The target is an anti-sigma factor antagonist from an uncultured Sulfurovum species. The site is a mostly helical surface, made up of stretches around residues 28–32, 57–72 and 92–98. The binder is a 117-residue nanobody, numbered sequentially along its chain rather than by an antibody scheme.

Target sequence: MTKITQVENSKQIIVDIKRKKLDVSNMKALKDDILKVIGEENHHLIINLKEVEFIDSSGLSVLISVFKHLKTLEGSLELSALNEQPIELLEITQLDKIFTITEASN

Starting binder: QVQLQESGGGLVQAGGSLRLSCKASGIENPRIVMTWYRQAPGKERELVALIFGPNLTDTVDSVKGRFTISRDNVQNTVYLEMNNLKPEDTAVYYCNADNIMLGFDYWGQGTQVTVSS

Folding the sequences together gives this model.
């Protein structure tokens, strides 16, 4: 389950992941939802991971796929509000040096 | 200098199989995302499959279960095993090497896959 918010006065879309896990059980549905949102117009995506407490290799593959797709559209991917395990996974895989990671703040 | 050479394309009947190869030279960085794309006549180029690191792979739904991406580090080659091919798989298949840490990517020249009914 995802919640989609379009940011006013920009082509940014915020996708809130409404799951505690990003793994093989839901990765296909989540990838499909995200790719539909991107479409032809929305090339700057912020994925809010506030509720996501666990990501496995399947979930990580989704993030890489979305990143690669956005790159072909000359867009961007930001990840926000990461919990402890997702941060540790990105650090171990060194994907923290590649993904833009921000806090959900003003 | 990175160079990518695709091979293995050709004409095959529906239900058949092909294995595409992308031989990469000049790639020693484990941070390279290797990706197969395809472009059918009159359509935009689309991602088919990717591999990152030792075993991190993904494929698009339309080919899931039929196509498998793999890597042979000794041969510096990435493969796309294509099984149960369908006419809609007809396209030019491109290999892409993306050094996402440095922001550079490289493309092969493409290899034609034609699936007849």
């Amino acid at each position: 389950m995802t919640k989609i918010t379009q940011v006013e006065n920009s082509k940014q879309i915020i996708v809130d992941i409404k799951r505690k896990k990003l793994d093989v059980s839901n990765m296909k549905a989540l990838k499909d939802d995200i790719l539909k949102v991107i479409g032809e117009e929305n090339h700057h995506l912020i994925i809010n991971l506030k509720e996501v407490e666990f990501i496995d290799s399947s979930g990580l593959s989704v993030l890489i796929s979305v990143f690669k797709h956005l790159k072909t559209l000359e867009g961007s991917l930001e990840l926000s509000a990461l919990n402890e395990q997702p941060i540790e996974l990105l650090e171990i895989t060194q994907l923290d040096k590649i993904f833009t990671i921000t806090e959900a703040s003003n | 200098q990175v160079q990518l050479q695709e091979s293995g394309g050709g004409l095959v009947q529906a239900g058949g199989s092909l294995r595409l190869s992308c031989k990469a030279s000049g790639i020693e960085n484990p941070r390279i995302v290797m990706t197969w794309y395809r472009q059918a006549p009159g359509k935009e180029r689309e991602l088919v499959a990717l591999i990152f690191g030792p075993n991190l792979t993904d494929t698009v739904d339309s080919v899931k279960g039929r196509f498998t991406i793999s890597r042979d580090n000794v041969q510096n080659t990435v493969y796309l095993e294509m099984n149960n091919l369908k006419p809609e798989d007809t396209a030019v298949y491109y290999c892409n090497a993306d050094n996402i840490m440095l922001g550079f990517d490289y493309w092969g020249q493409g290899t034609q896959v034609t699936v007849s009914s």

Every structure and every change in binding described here is computed, not measured. Each step mutates the incumbent, the best design so far, and is compared with it. The first incumbent is the starting binder, which has no reliable modelled position on the target.

If the starting binder is given V33L, D98F and G103T, it is predicted to bind less strongly. The mutations fall in CDR1 and CDR3. Neither version settles into a dependable pose, so there are no contacts to explain the difference, and the start remains the incumbent.

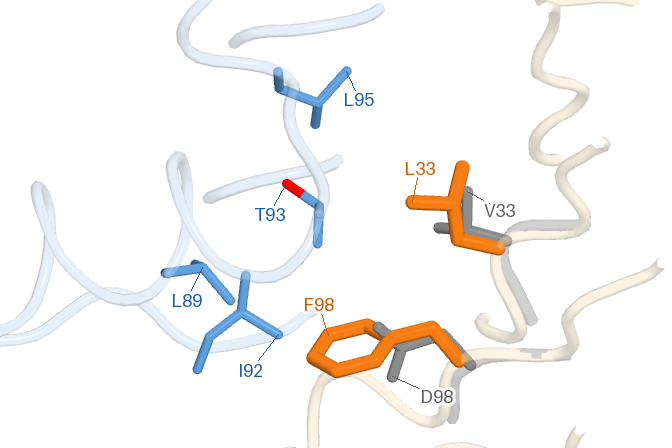
D98F and V33L near target L89, I92, T93 and L95, with the old binder laid onto the new pose; in close-ups, old side chains are gray, new ones orange and target residues blue. Here and below, any dashes link polar atoms that lie close in one sampled model; a bond that most other predictions lack is treated as absent in the text.

With V33L, F52Y and T57I in place, the target is predicted to be engaged better, and all three are carried forward. A credible pose appears. L33 in CDR1 rests against target I64 and K68. In CDR2, Y52 lies on target I64, T93 and L95 and hydrogen bonds to the backbone of T93, while the backbone of binder I57 bonds to target S61. Tyrosine plausibly suits a nonpolar patch edged by exposed backbone, but the credit belongs to the set.

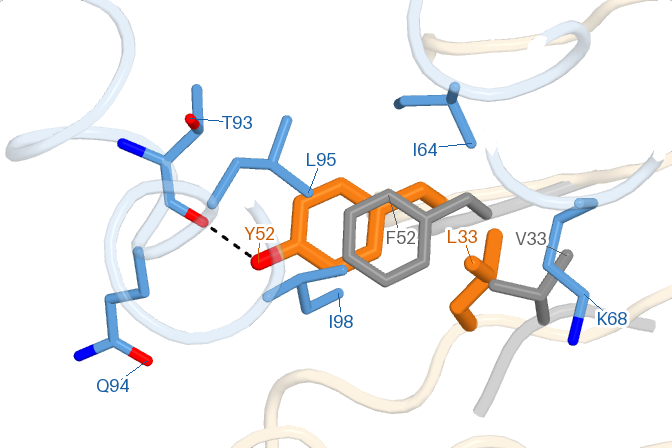
F52Y and V33L with target I64, K68, T93, Q94, L95 and I98.

For R31H, L33S and D58Y, the computed verdict is a large loss. The pose becomes unreliable. In the incumbent, binder R31 leans on target Q94, L33 covers target I64 and K68, and D58 in CDR2 forms a salt bridge with target K31 and a hydrogen bond to S65. Losing either the leucine's nonpolar surface or the aspartate's charge could be responsible.

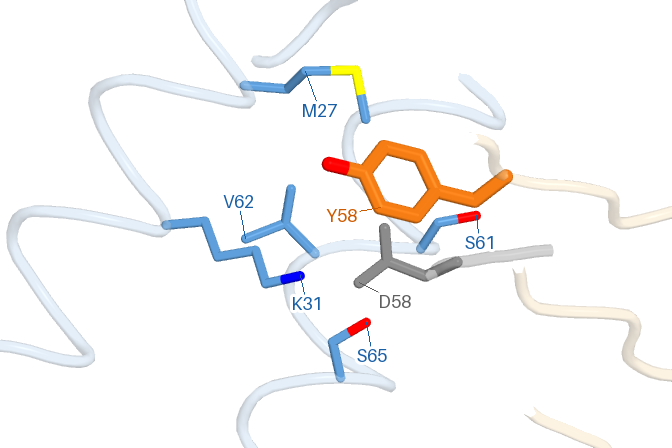
D58Y with target M27, K31, S61, V62 and S65.

Under G53L, predicted affinity goes up, and the mutation joins the incumbent. The CDR2 glycine makes no lasting contact, whereas leucine reaches target T93, beside binder Y52. The added nonpolar contact seems to outweigh the packing that binder T35 and L47 lose against target K68.

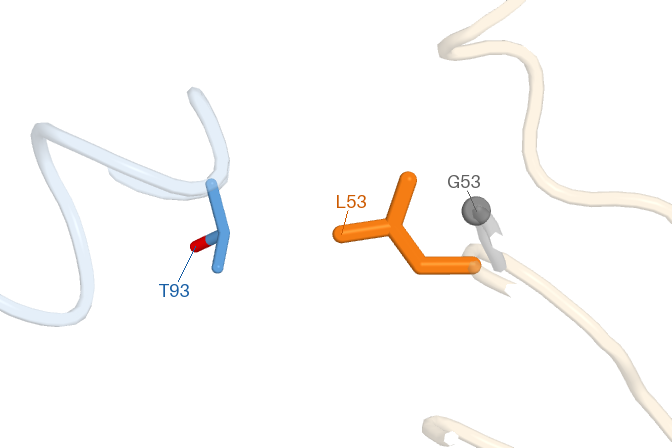
G53L with target T93.

The L50D, L53A and D58G variant is expected to lose much of its affinity, and it has no dependable pose. Binder L50, in CDR2, normally lies across target I64, S65 and K68, where an aspartate would put charge against a hydrocarbon side chain. Alanine also shortens the reach toward target T93, and glycine cannot pair with target K31. All three are plausible costs.

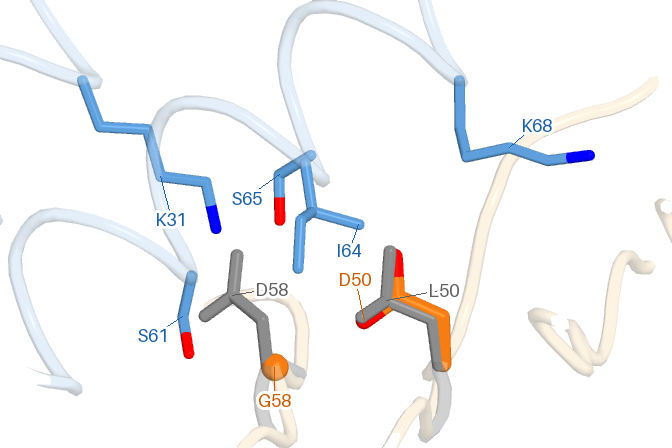
L50D and D58G laid onto the earlier pose, with target K31, S61, I64, S65 and K68.

For the N29V, R31K and D98F variant, the modelled interface binds worse. Binder position 29 stays out of contact. Binder R31, which now hydrogen bonds to the backbone of target T93, gives way to a lysine that only grazes Q94. In CDR3, F98 trades the aspartate's salt bridges with target K68 and K71 for packing on F67, K71 and I98. Binder D105 picks up target K68, and L47 and I100 gain packing, but this evidently does not cover the losses.

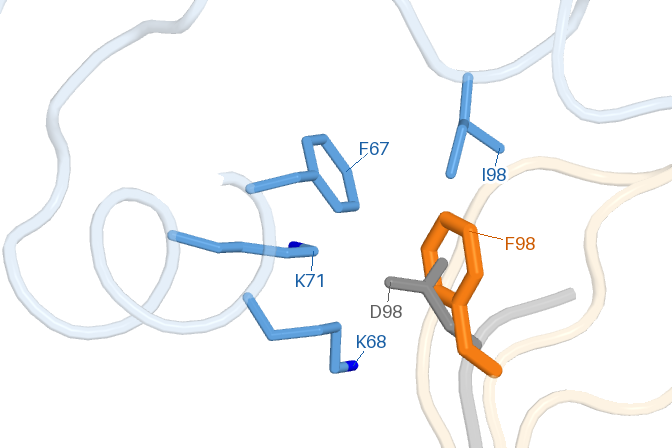
D98F with target F67, K68, K71 and I98.

If the incumbent is given N55D, D58W and D105S, it is predicted to bind far less strongly. The pose can no longer be trusted. Binder N55 only brushes target S57 and S61, and D105 is at the fringe of target K68 and K71. That makes D58 the likeliest cause, since a bulky, uncharged tryptophan cannot reproduce its salt bridge with target K31.

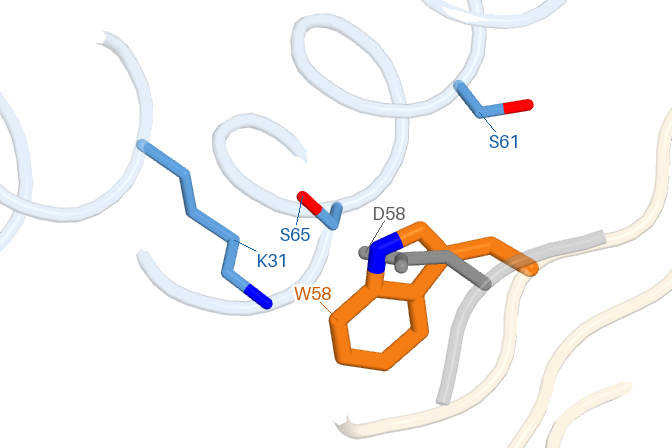
D58W with target K31, S61 and S65.

With L50I alone in place, the target is predicted to be engaged far worse. Leucine spans target I64, S65 and K68, while isoleucine keeps only I64. The two are equal in size and similarly hydrophobic, so shape appears to matter: branching next to the backbone may keep isoleucine from lying along the helix.

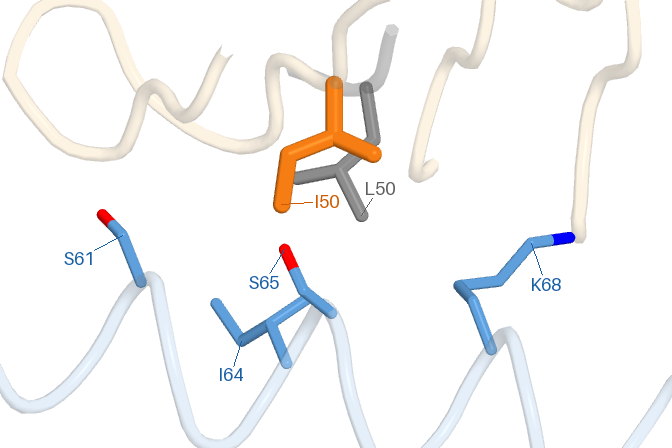
L50I with target S61, I64, S65 and K68.

For D98F, N99P and M101P, all in CDR3, the computed verdict is a large gain, and the three enter the incumbent. F98 again exchanges salt bridges for packing on target F67, K71 and I98, with binder D105 pairing with K68. P101 meets target K97, where methionine had no steady partner, and P99, like the asparagine before it, stays clear. Binder L50 loses touch with target K68, and L56 with I64.

The prolines may stiffen the loop in a useful shape. D98F also appears in two earlier losing variants, so its value has to be read alongside its companions.

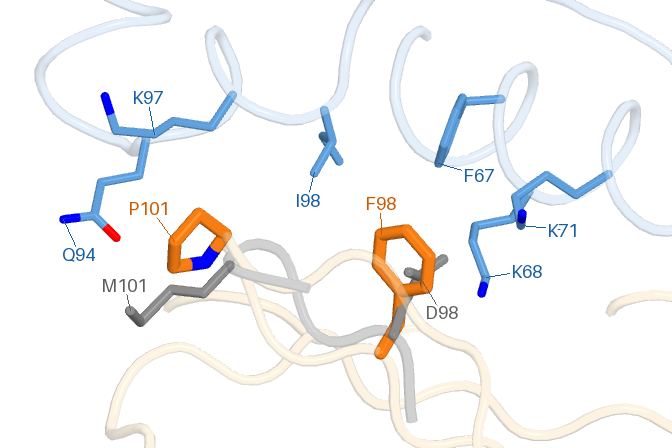
D98F and M101P with target F67, K68, K71, Q94, K97 and I98.

Under F98S, predicted affinity goes down. Serine hydrogen bonds to target K68, and binder T35 and L47 regain packing on that lysine, but the ring's contacts with target F67, K71 and I98 vanish. This single mutation suggests that covering the nonpolar patch is worth more than a small polar contact.

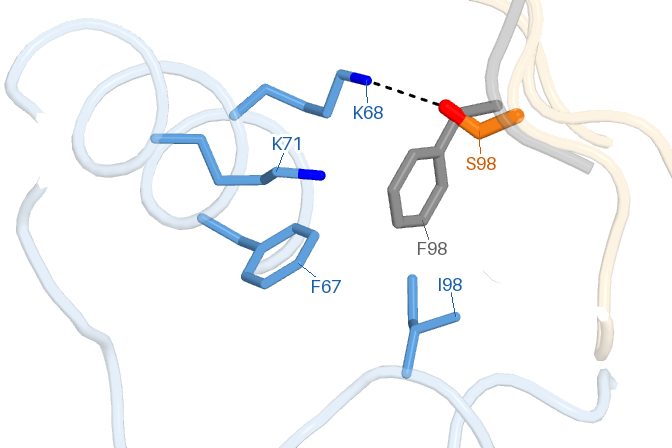
F98S with target F67, K68, K71 and I98.

The Y52D variant is expected to lose affinity heavily. Binder Y52 packs against target T93 and L95 and bonds to the T93 backbone; with aspartate, no reliable pose remains. A short, charged side chain is probably unable to fill that space and costly to bury beside a leucine.

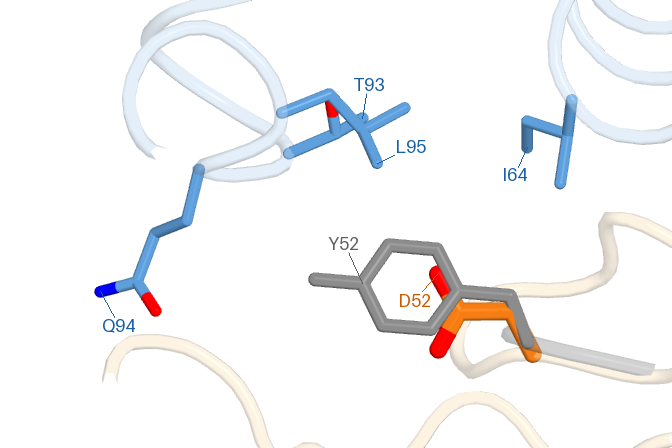
Y52D laid onto the earlier pose, with target I64, T93, Q94 and L95.

For the T59I variant, the modelled interface binds about the same. Both side chains at this CDR2 position make only glancing contact with target K31, so extra hydrophobic surface has little to act on. The incumbent keeps threonine.

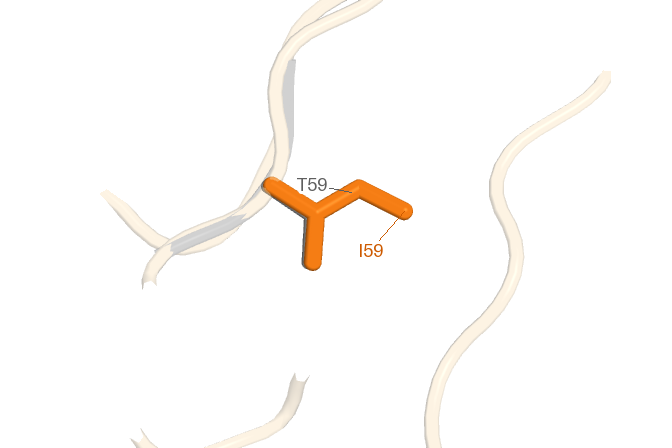
T59I, with no target residue close enough to be drawn.

If the binder is given T35I, L50P and I57T, it is predicted to bind far less strongly. No trustworthy pose survives. Binder T35 hardly reaches target K68, and the bond from binder I57 to target S61 uses backbone atoms that threonine also has. L50P is the leading suspect, since it removes the leucine from target I64 and S65 and may distort the binder's strand.

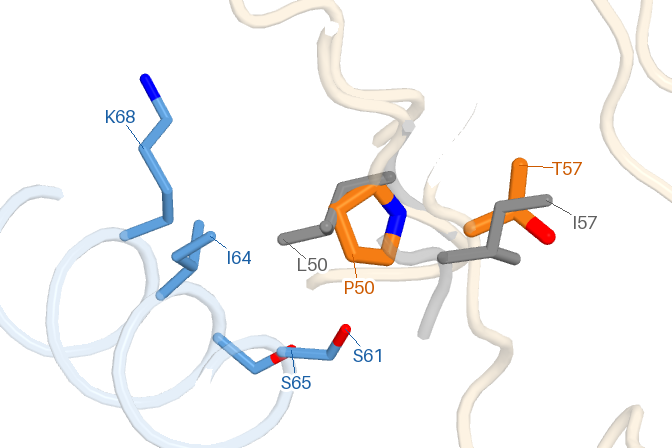
L50P and I57T laid onto the earlier pose, with target S61, I64, S65 and K68.

With R31L, L50I and L56H in place, predicted engagement is far worse, and the pose is again uncertain. Leucine cannot supply the hydrogen bond that binder R31 now makes to the backbone of target I92. Histidine puts a polar ring where L56, in CDR2, rests on target S57 and L60. Because L50I is damaging alone, this step says little about the other two.

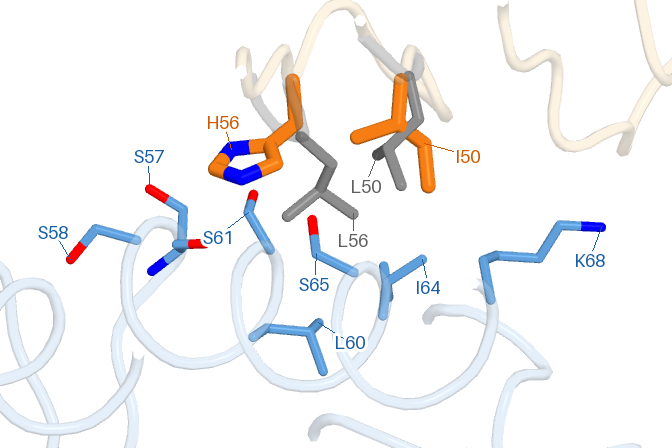
L56H and L50I laid onto the earlier pose, with target S57, S58, L60, S61, I64, S65 and K68.

For R31N, F98Y and P101A, the computed verdict is a large loss. Binder N31 bonds to target Q94 in place of the I92 backbone, and A101 loses the proline's contact with target K97. Y98 keeps the same partners as phenylalanine. The visible changes point to binder positions 31 and 101, though the added hydroxyl may carry a cost the contacts do not show.

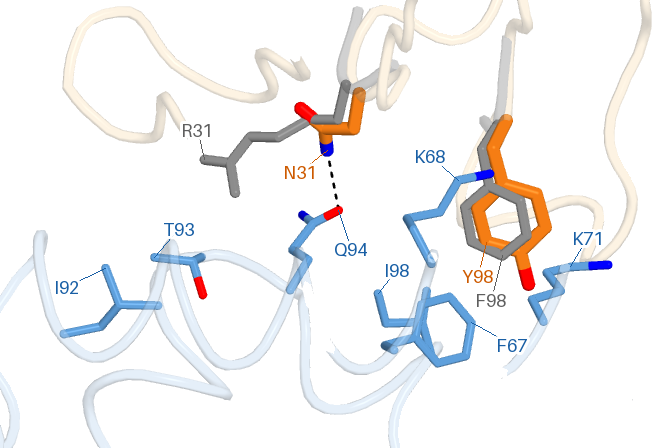
F98Y and R31N with target F67, K68, K71, I92, T93, Q94 and I98.

Under R31G, L50W and Y52F, predicted affinity falls sharply. Glycine and phenylalanine give up the hydrogen bonds to the target backbone at I92 and T93, although F52 still packs against I64, T93 and L95. W50 covers target S61, I64 and S65 and bonds to S65, and binder T35 engages target K68.

However, binder I57 loses its bond to target S61, D58 loses packing on S65, and binder K64 comes near the like charge of target K31. The larger ring may be displacing CDR2, and the new contacts do not appear to repay the lost ones.

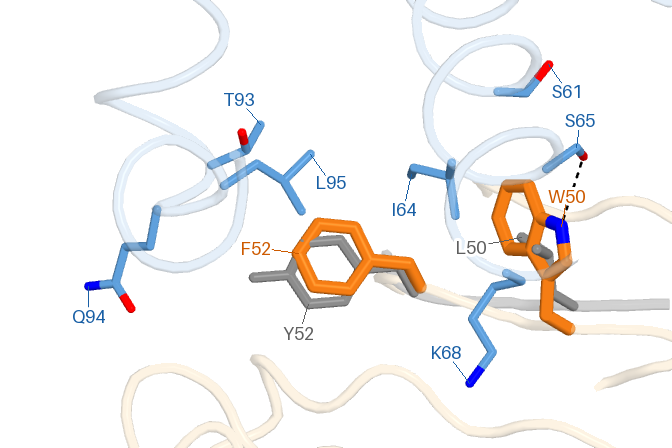
L50W and Y52F with target S61, I64, S65, K68, T93, Q94 and L95.

The T35R, N96L and F98G variant is expected to lose a great deal of affinity, and it lacks a dependable pose. Arginine brings positive charge near target K68, while leucine removes the hydrogen bond that binder N96, in CDR3, makes to that lysine. Glycine strips away the ring covering target F67, K71 and I98. Any of these could contribute.

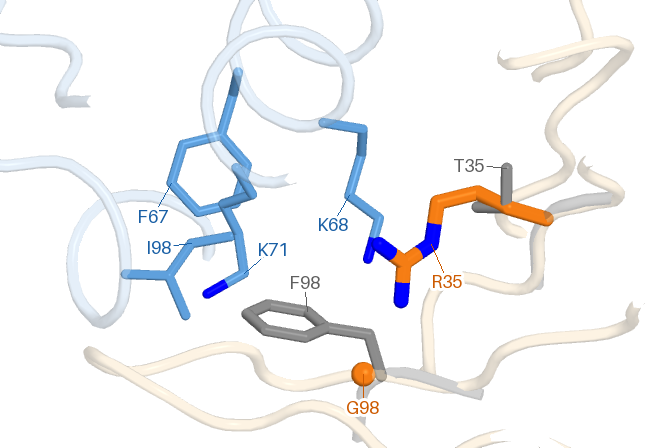
F98G and T35R laid onto the earlier pose, with target F67, K68, K71 and I98.

For the N29V, L56I and F104I variant, the modelled interface binds about as well, and the incumbent stands. Binder positions 29 and 104 make no steady contact in either form. I56 keeps target L60 and swaps S57 for S61. Binder Y52 gains packing on target I64 and N55 a backbone bond to target S57, while binder I57 loses its bond to S61 and D58 its packing on S65. The exchanges seem to cancel.

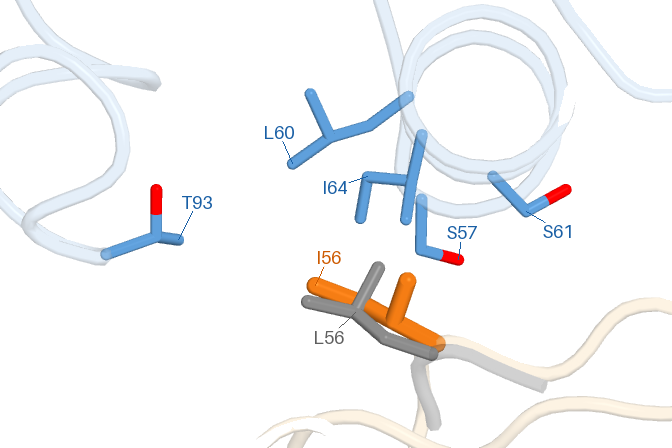
L56I with target S57, L60, S61, I64 and T93.

If the incumbent is given Y52H, it is predicted to bind far less strongly. Histidine keeps the hydrogen bond to the target T93 backbone and the contact with L95, but no longer packs against T93. Binder L56 moves onto T93 and I100 onto target K97, apparently without making up for it. The bond alone seems insufficient, and tyrosine's larger, less polar ring probably matters too.

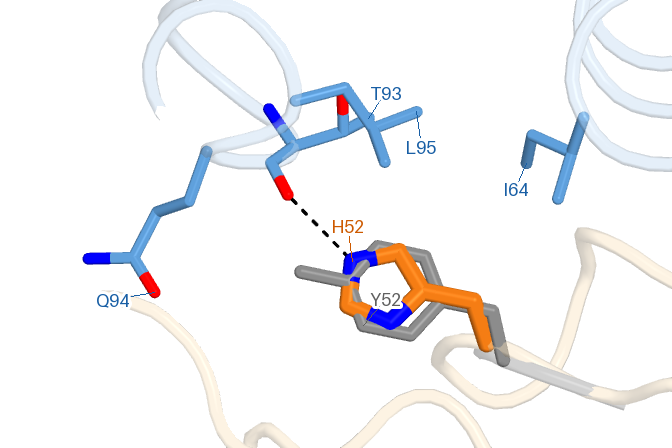
Y52H with target I64, T93, Q94 and L95.

The best design overall carries V33L, F52Y, G53L, T57I, D98F, N99P and M101P. It has a confidently modelled interface and is predicted to bind far better than the start.

Final binder: QVQLQESGGGLVQAGGSLRLSCKASGIENPRILMTWYRQAPGKERELVALIYLPNLIDTVDSVKGRFTISRDNVQNTVYLEMNNLKPEDTAVYYCNAFPIPLGFDYWGQGTQVTVSS

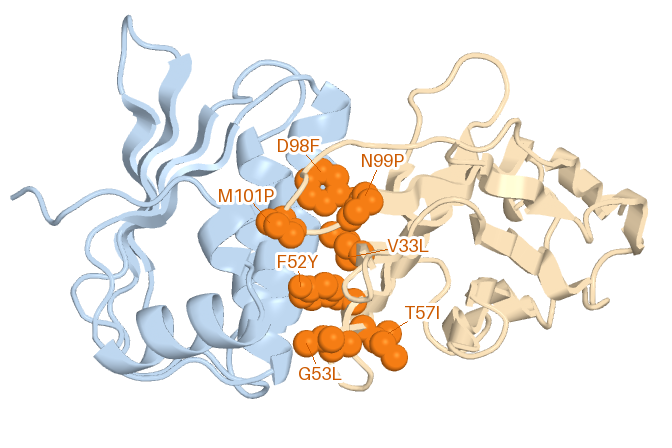
The whole final complex, with the target pale blue, the binder pale orange and side chains that differ from the start as orange spheres.

The predictions favor a binder that covers this target's nonpolar patches with well-fitted side chains. Single mutations give the firmest evidence: leucine at binder 50 for target I64 and S65, tyrosine at 52 for T93 and L95, leucine at 53 for T93, and phenylalanine at 98 for F67, K71 and I98. Binder L33, L56, I100 and P101 extend that cover, and framework Y37 packs against target T72 and bonds to the K68 backbone. The CDR3 prolines are supported only as part of a set.

Around this core, the predictions favor polar partners for the target's lysines and exposed backbone. Binder D58 pairs with target K31, D105 with K68 and K71, and framework D61 with K28, though it also sits near the like charge of target D32. Binder N96 bonds to target K68, and binder R31 to the I92 backbone. Every variant replacing binder R31 or D58 fares worse, but always with other mutations present.

Binder positions 29, 59 and 104 look tolerant of the substitutions tried, as does isoleucine at 56. The changes to avoid are reshaping binder L50, even to isoleucine, putting a smaller polar or charged residue at 52, shrinking F98 and, less certainly, removing the charge at 31 or 58.